# Side-chain edits at a nanobody interface with ComR

The surface covered by the binder in this study is a mostly helical patch, edged by loops, on ComR, an HTH-type transcriptional repressor from Burkholderiales. The binder is a nanobody of 121 residues. Nothing here has been assayed: all structures and all effects on binding are a model's predictions.

Target sequence, possibly a single domain: MARPRNFDEATVTSQAAAVFGRLGYNAASIDDLVKATGLLRGSLYKAFGSKQHLFERVLAQALQPGWPARQEAVDLLIIALKELAPADAAITALCRAAVLETGAATARLLGERLLHPLDPPPKETPPCLSSN

Starting binder: QVQLVESGGGLVQAGGSLRLSCAASGFTSIPLAVYWYRQAPGKEREWVAAIILFSDITRYADSVKGRFTISRDNAKNTVYLQMNSLKPEDTAVYYCNVLSARSSKEVEDYWGQGTQVTVSA

Residues are numbered sequentially along each chain, without an antibody numbering scheme. Each candidate is made from, and compared with, the parent sequence, meaning the best design so far.

## The binder's CDR loops

The starting binder cannot be placed reliably on the target, so none of its residues has assignable contacts.

The binder is first altered by L32V+D109A, which shortens a CDR1 side chain and removes a CDR3 charge. Its predicted grip is thereby loosened. Placement remains uncertain, and neither edit can be blamed individually.

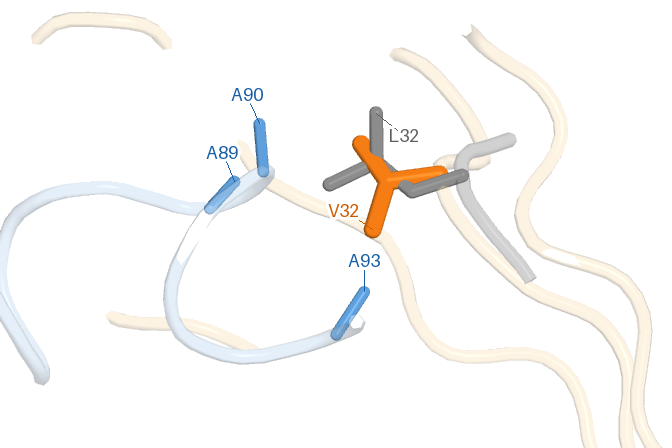
L32V near target A89, A90 and A93, with the old side chain gray, the new one orange and target residues blue. Here and below, any dashes link polar atoms that lie close in one sampled model; the description keeps to bonds found in a majority of the models.

K105A removes a long, positively charged side chain from CDR3. The model expects binding to hold about level. A105 grazes target P86 and A87, apparently too lightly to matter, and the parent sequence keeps its lysine.

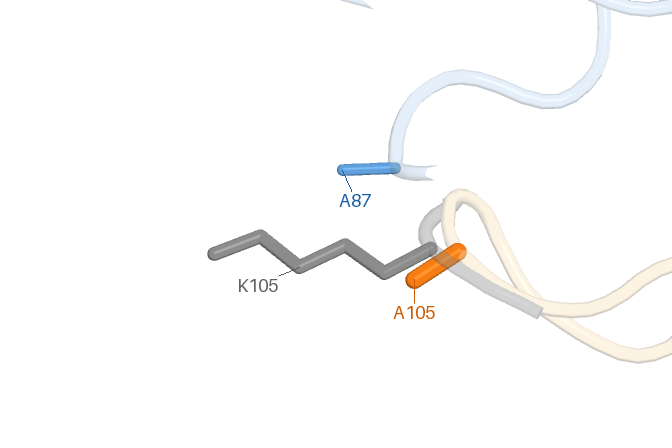
K105A beside target A87.

The next candidate, Y35W, enlarges a CDR1 aromatic ring. Predicted binding is diminished. No dependable pose shows why, although tryptophan both needs more room and lacks the tyrosine hydroxyl.

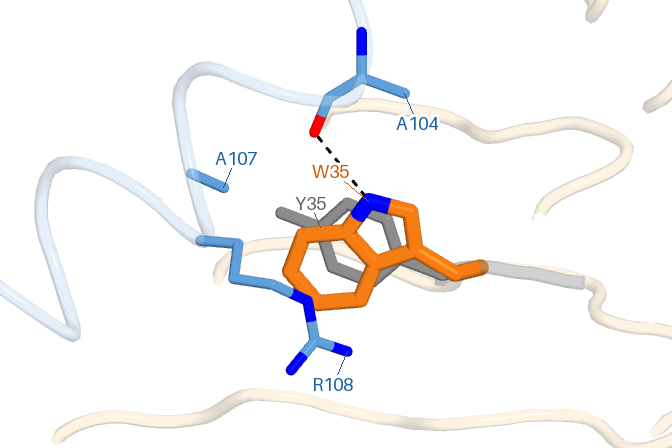
Y35W near target A104, A107 and R108, with the old binder laid onto the new pose.

Y35V+I52L+D109E removes that ring, shifts a branch point in CDR2 and lengthens the CDR3 acid. The expectation is that it weakens binding. The complex stays ill-defined, leaving the cause open.

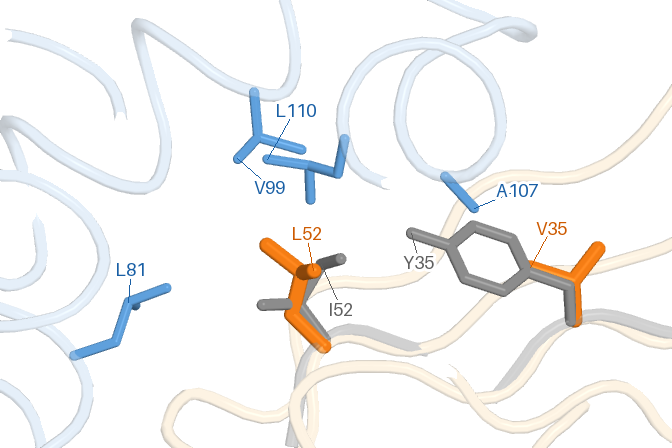
I52L and Y35V near target L81, V99, A107 and L110, with the old binder laid onto the new pose.

Y35W+R59S pairs the tryptophan with the loss of a CDR2 arginine. The modelled grip slackens, again without a settled pose. Since Y35W alone also lowers the prediction, little can be concluded about R59S.

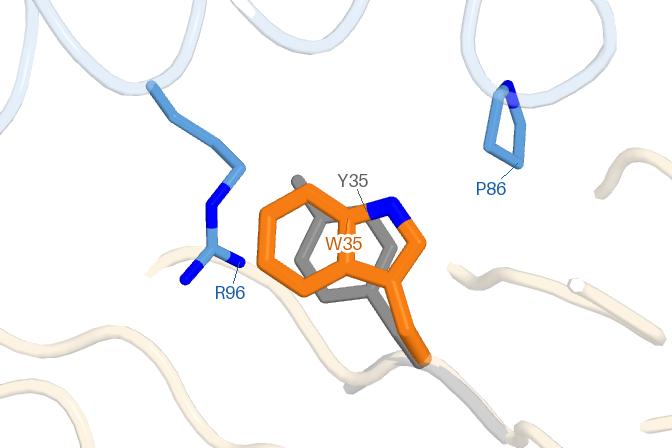
Y35W near target P86 and R96, with the old binder laid onto the new pose.

F54L+N97S replaces a CDR2 ring with an aliphatic chain and shortens a polar CDR3 residue. The model expects binding to fall. Both edits reduce side-chain reach, but there are no trustworthy contacts to test that explanation.

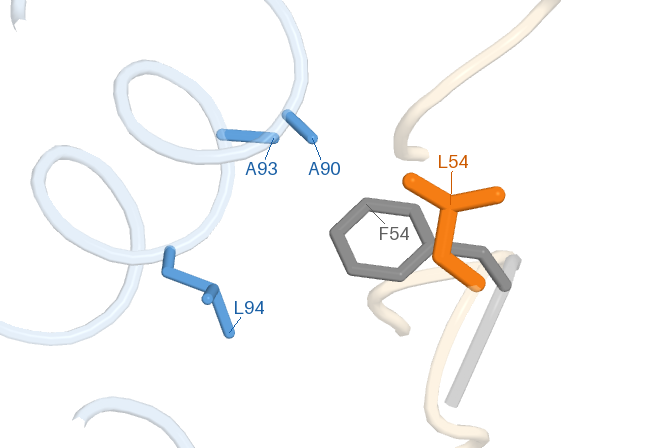
F54L near target A90, A93 and L94.

In Y35N+F54Y, position 35 becomes small and polar while position 54 gains a hydroxyl. Computed binding is reduced, and the binder remains unplaced. Every replacement of Y35 so far accompanies a decline, suggesting that tyrosine suits the position, though only tryptophan is tested alone.

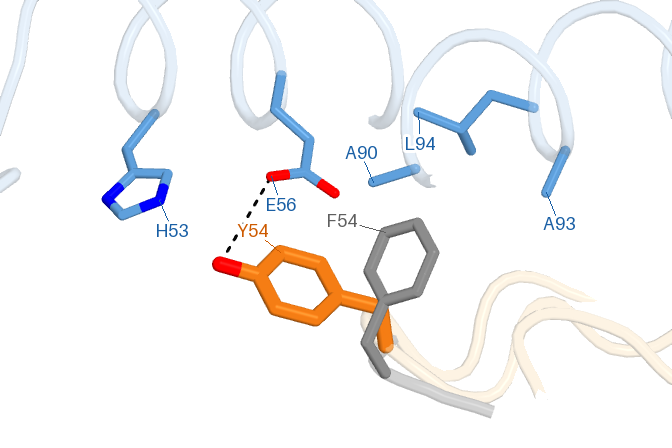
F54Y near target H53, E56, A90, A93 and L94.

A33L adds hydrophobic bulk to CDR1. It is predicted to weaken binding. Leucine may crowd the loop, but the uncertain pose cannot confirm this, and the starting binder remains the parent sequence.

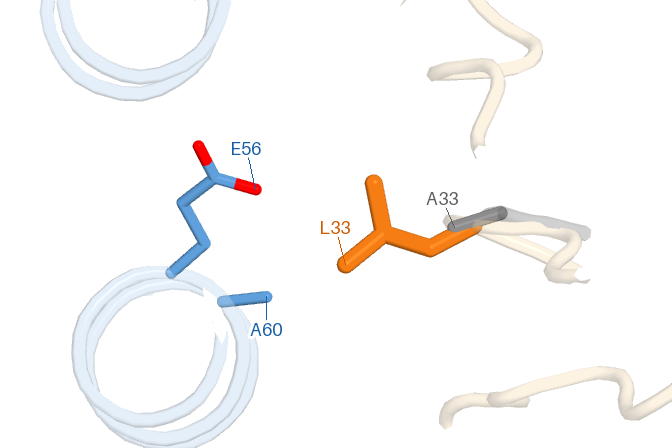
A33L near target E56 and A60, with the old binder laid onto the new pose.

## CDR2, CDR3 and the target helix

V107A trims a CDR3 valine whose contacts are likewise unknown. The predicted grip tightens, and the edit enters the parent sequence. The binder now has a defined position, with A107 resting against target A89. A lone methyl group plausibly lets CDR3 approach the helix more closely than branched valine does.

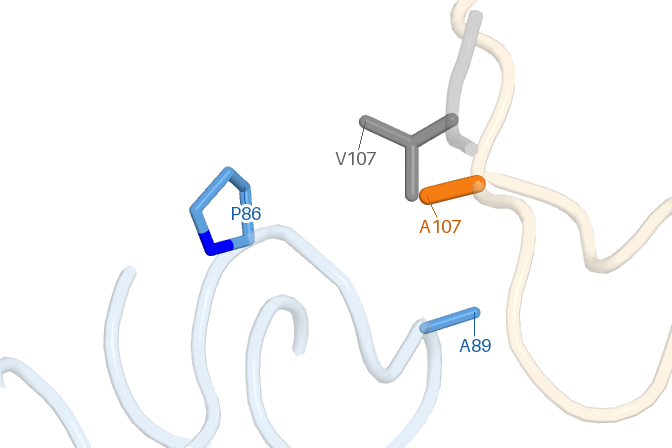
V107A beside target P86 and A89.

I52V+R59M+S104P edits both CDR2 and CDR3. In the parent sequence, I52 lies against target A93, L94 and A97, while S104 has no lasting contact. R59 covers target A97, A98 and E101, forms a salt bridge with E101 and hydrogen-bonds to the backbone of target L63. The model expects binding to rise, and all three edits are carried forward.

V52 retains only target L94. M59 keeps the arginine's packing without its polar bonds, and binder K65 takes over the salt bridge to target E101. P104 makes a backbone-to-backbone hydrogen bond with target A89, while binder L99 shifts from target A89 to R96. Methionine may suit the alanine-rich surface, and proline may steady CDR3, but their contributions cannot be separated.

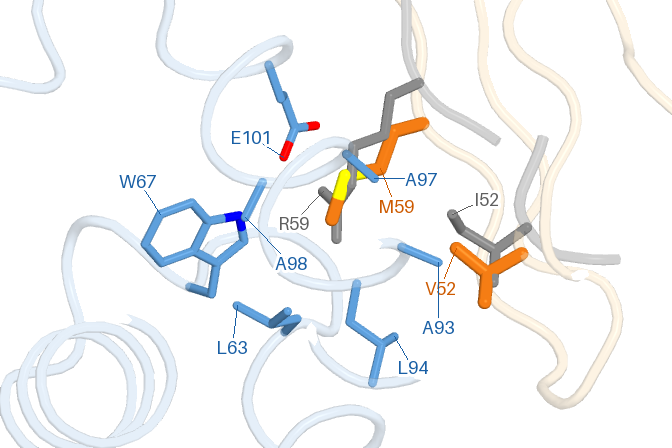
R59M and I52V among target L63, W67, A93, L94, A97, A98 and E101.

L99G removes the CDR3 side chain that covers target T92, A93 and R96. Predicted binding is greatly diminished, and the binder can no longer be placed with confidence. The likely cause is lost hydrophobic packing, perhaps compounded by glycine's flexibility.

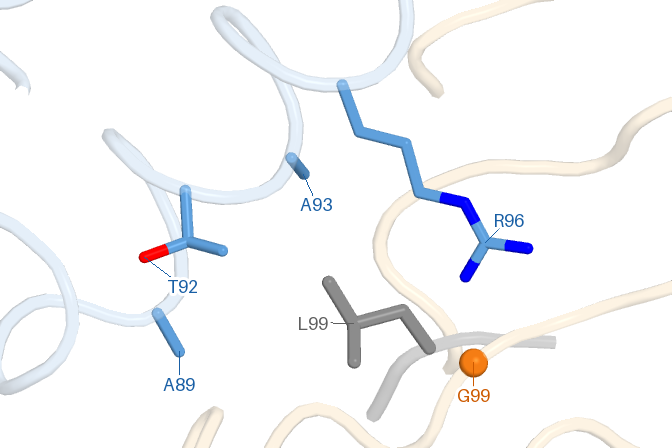
L99G opposite target A89, T92, A93 and R96.

V52F+L99Y+K105W introduces aromatic rings where V52 meets target L94, L99 meets target T92, A93 and R96, and K105 brushes target A87. The expectation is that binding weakens sharply. The defined pose disappears. A closely fitted helix may leave little room for these rings, although no single one can be held responsible.

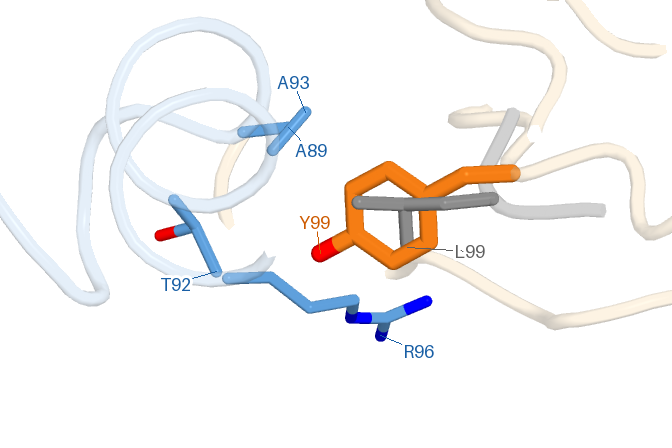
L99Y opposite target A89, T92, A93 and R96.

## The rim of the interface

S55I alters a CDR2 serine that only skims target A60 and L94. The modelled grip is severely loosened, and the pose becomes unreliable. Given so light a contact, the loop may depend on serine's small size or its hydroxyl, neither of which isoleucine offers.

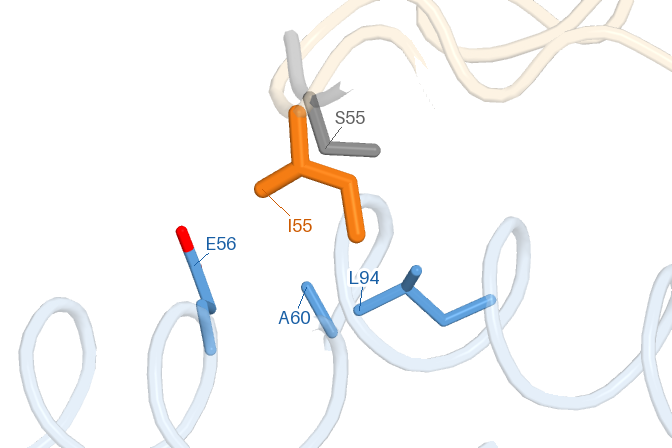
S55I near target E56, A60 and L94, with the variant laid onto the earlier design's pose.

I30P+K105A changes I30, a CDR1 residue with no persistent target contact, and K105, which brushes target A87. The model expects binding to rise, and both edits join the parent sequence. A105 now sits against target A87, while P30 remains out of steady contact. Closer CDR3 packing or a stiffer CDR1 could be responsible. K105A alone was roughly neutral, but in a different parent sequence, so the credit remains unassigned.

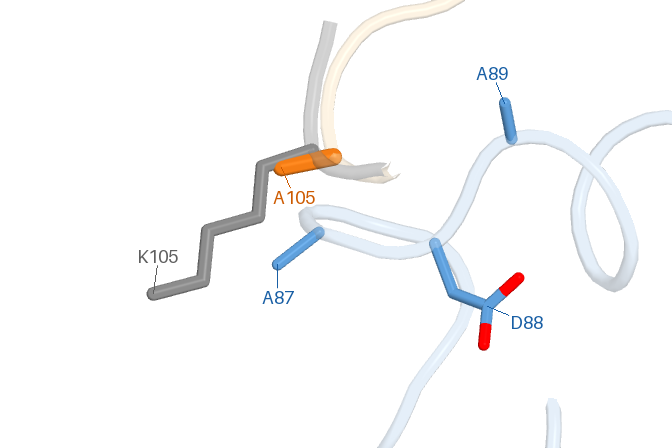
K105A beside target A87, D88 and A89.

S55A+R102I removes the hydroxyl from S55, near target A60 and L94, and the charge from R102, which has no stable target partner. Predicted binding is diminished. A55 keeps the same faint contacts and I102 gains none, so the contacts do not explain the decline. Together with S55I, the result hints that size is not all that matters at position 55, though R102I could equally be responsible.

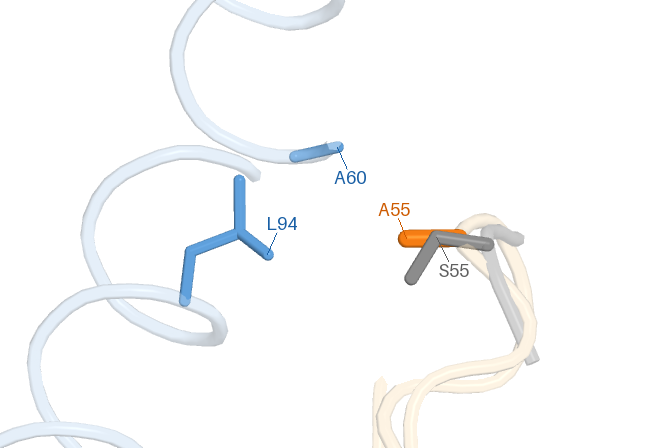
S55A near target A60 and L94, with the old binder laid onto the new pose.

I57W+M59F+A105W enlarges I57, which rests on target A60; M59, which covers target A97, A98 and E101; and A105, which meets target A87. It is predicted to weaken binding greatly. W57 hydrogen-bonds to the backbone of target A60 and reaches target Q64 and P65, F59 keeps the methionine's partners, and W105 leaves target A87 for Q52. The rings may distort the fit collectively, and the new contacts evidently do not compensate.

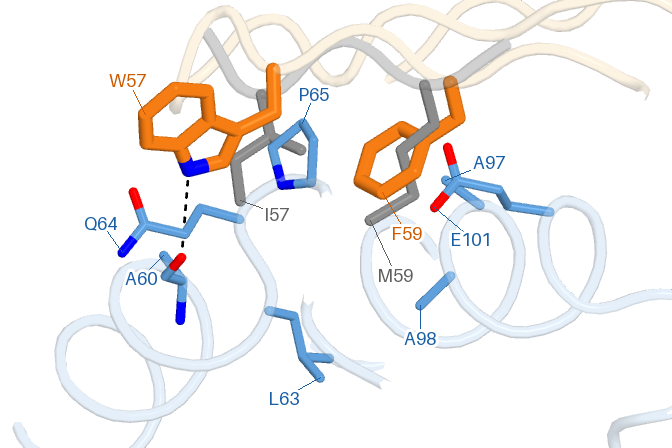
M59F and I57W among target A60, L63, Q64, P65, A97, A98 and E101.

## What the ComR surface favors

The best design carries I30P+I52V+R59M+S104P+K105A+V107A. It is predicted to bind far better than the starting binder, and its modelled interface is well defined.

Its sequence: QVQLVESGGGLVQAGGSLRLSCAASGFTSPPLAVYWYRQAPGKEREWVAAIVLFSDITMYADSVKGRFTISRDNAKNTVYLQMNSLKPEDTAVYYCNVLSARSPAEAEDYWGQGTQVTVSA

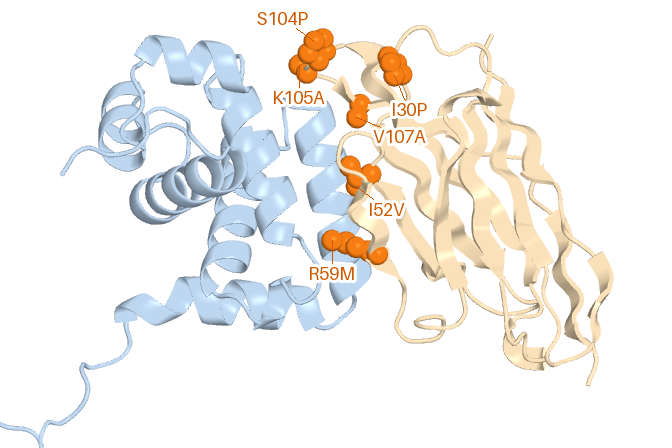
The whole final complex, with the target pale blue, the binder pale orange and side chains that differ from the start as orange spheres.

The predictions favor close hydrophobic coverage of the target helix from A89 to E101. Binder L99 covers target T92, A93 and R96, while V52 meets target A93 and L94, and F54 meets target A90 and L94. Binder M59 spans target A97, A98 and E101, beside framework W47 on target L100 and E101. At the edges, binder L32 meets target A89 and I57 meets target A60.

Polar groups complete the modelled fit. Target R96 takes a salt bridge from binder D109 and a hydrogen bond from binder N97. Binder Y35 hydrogen-bonds to the backbone of target A93 and lies against target R96, A97 and L100, which may explain why its replacements fare poorly. Near target A87 and A89, the predictions favor compact CDR3 residues: alanine at 105 and 107, and proline at 104, whose backbone bonds to target A89.

The predictions argue against removing the binder's L99 side chain, enlarging A33 or replacing Y35 or S55. They also disfavor adding several aromatic rings at once among binder positions 52, 57, 59, 99 and 105, although those rings are tested only in combination.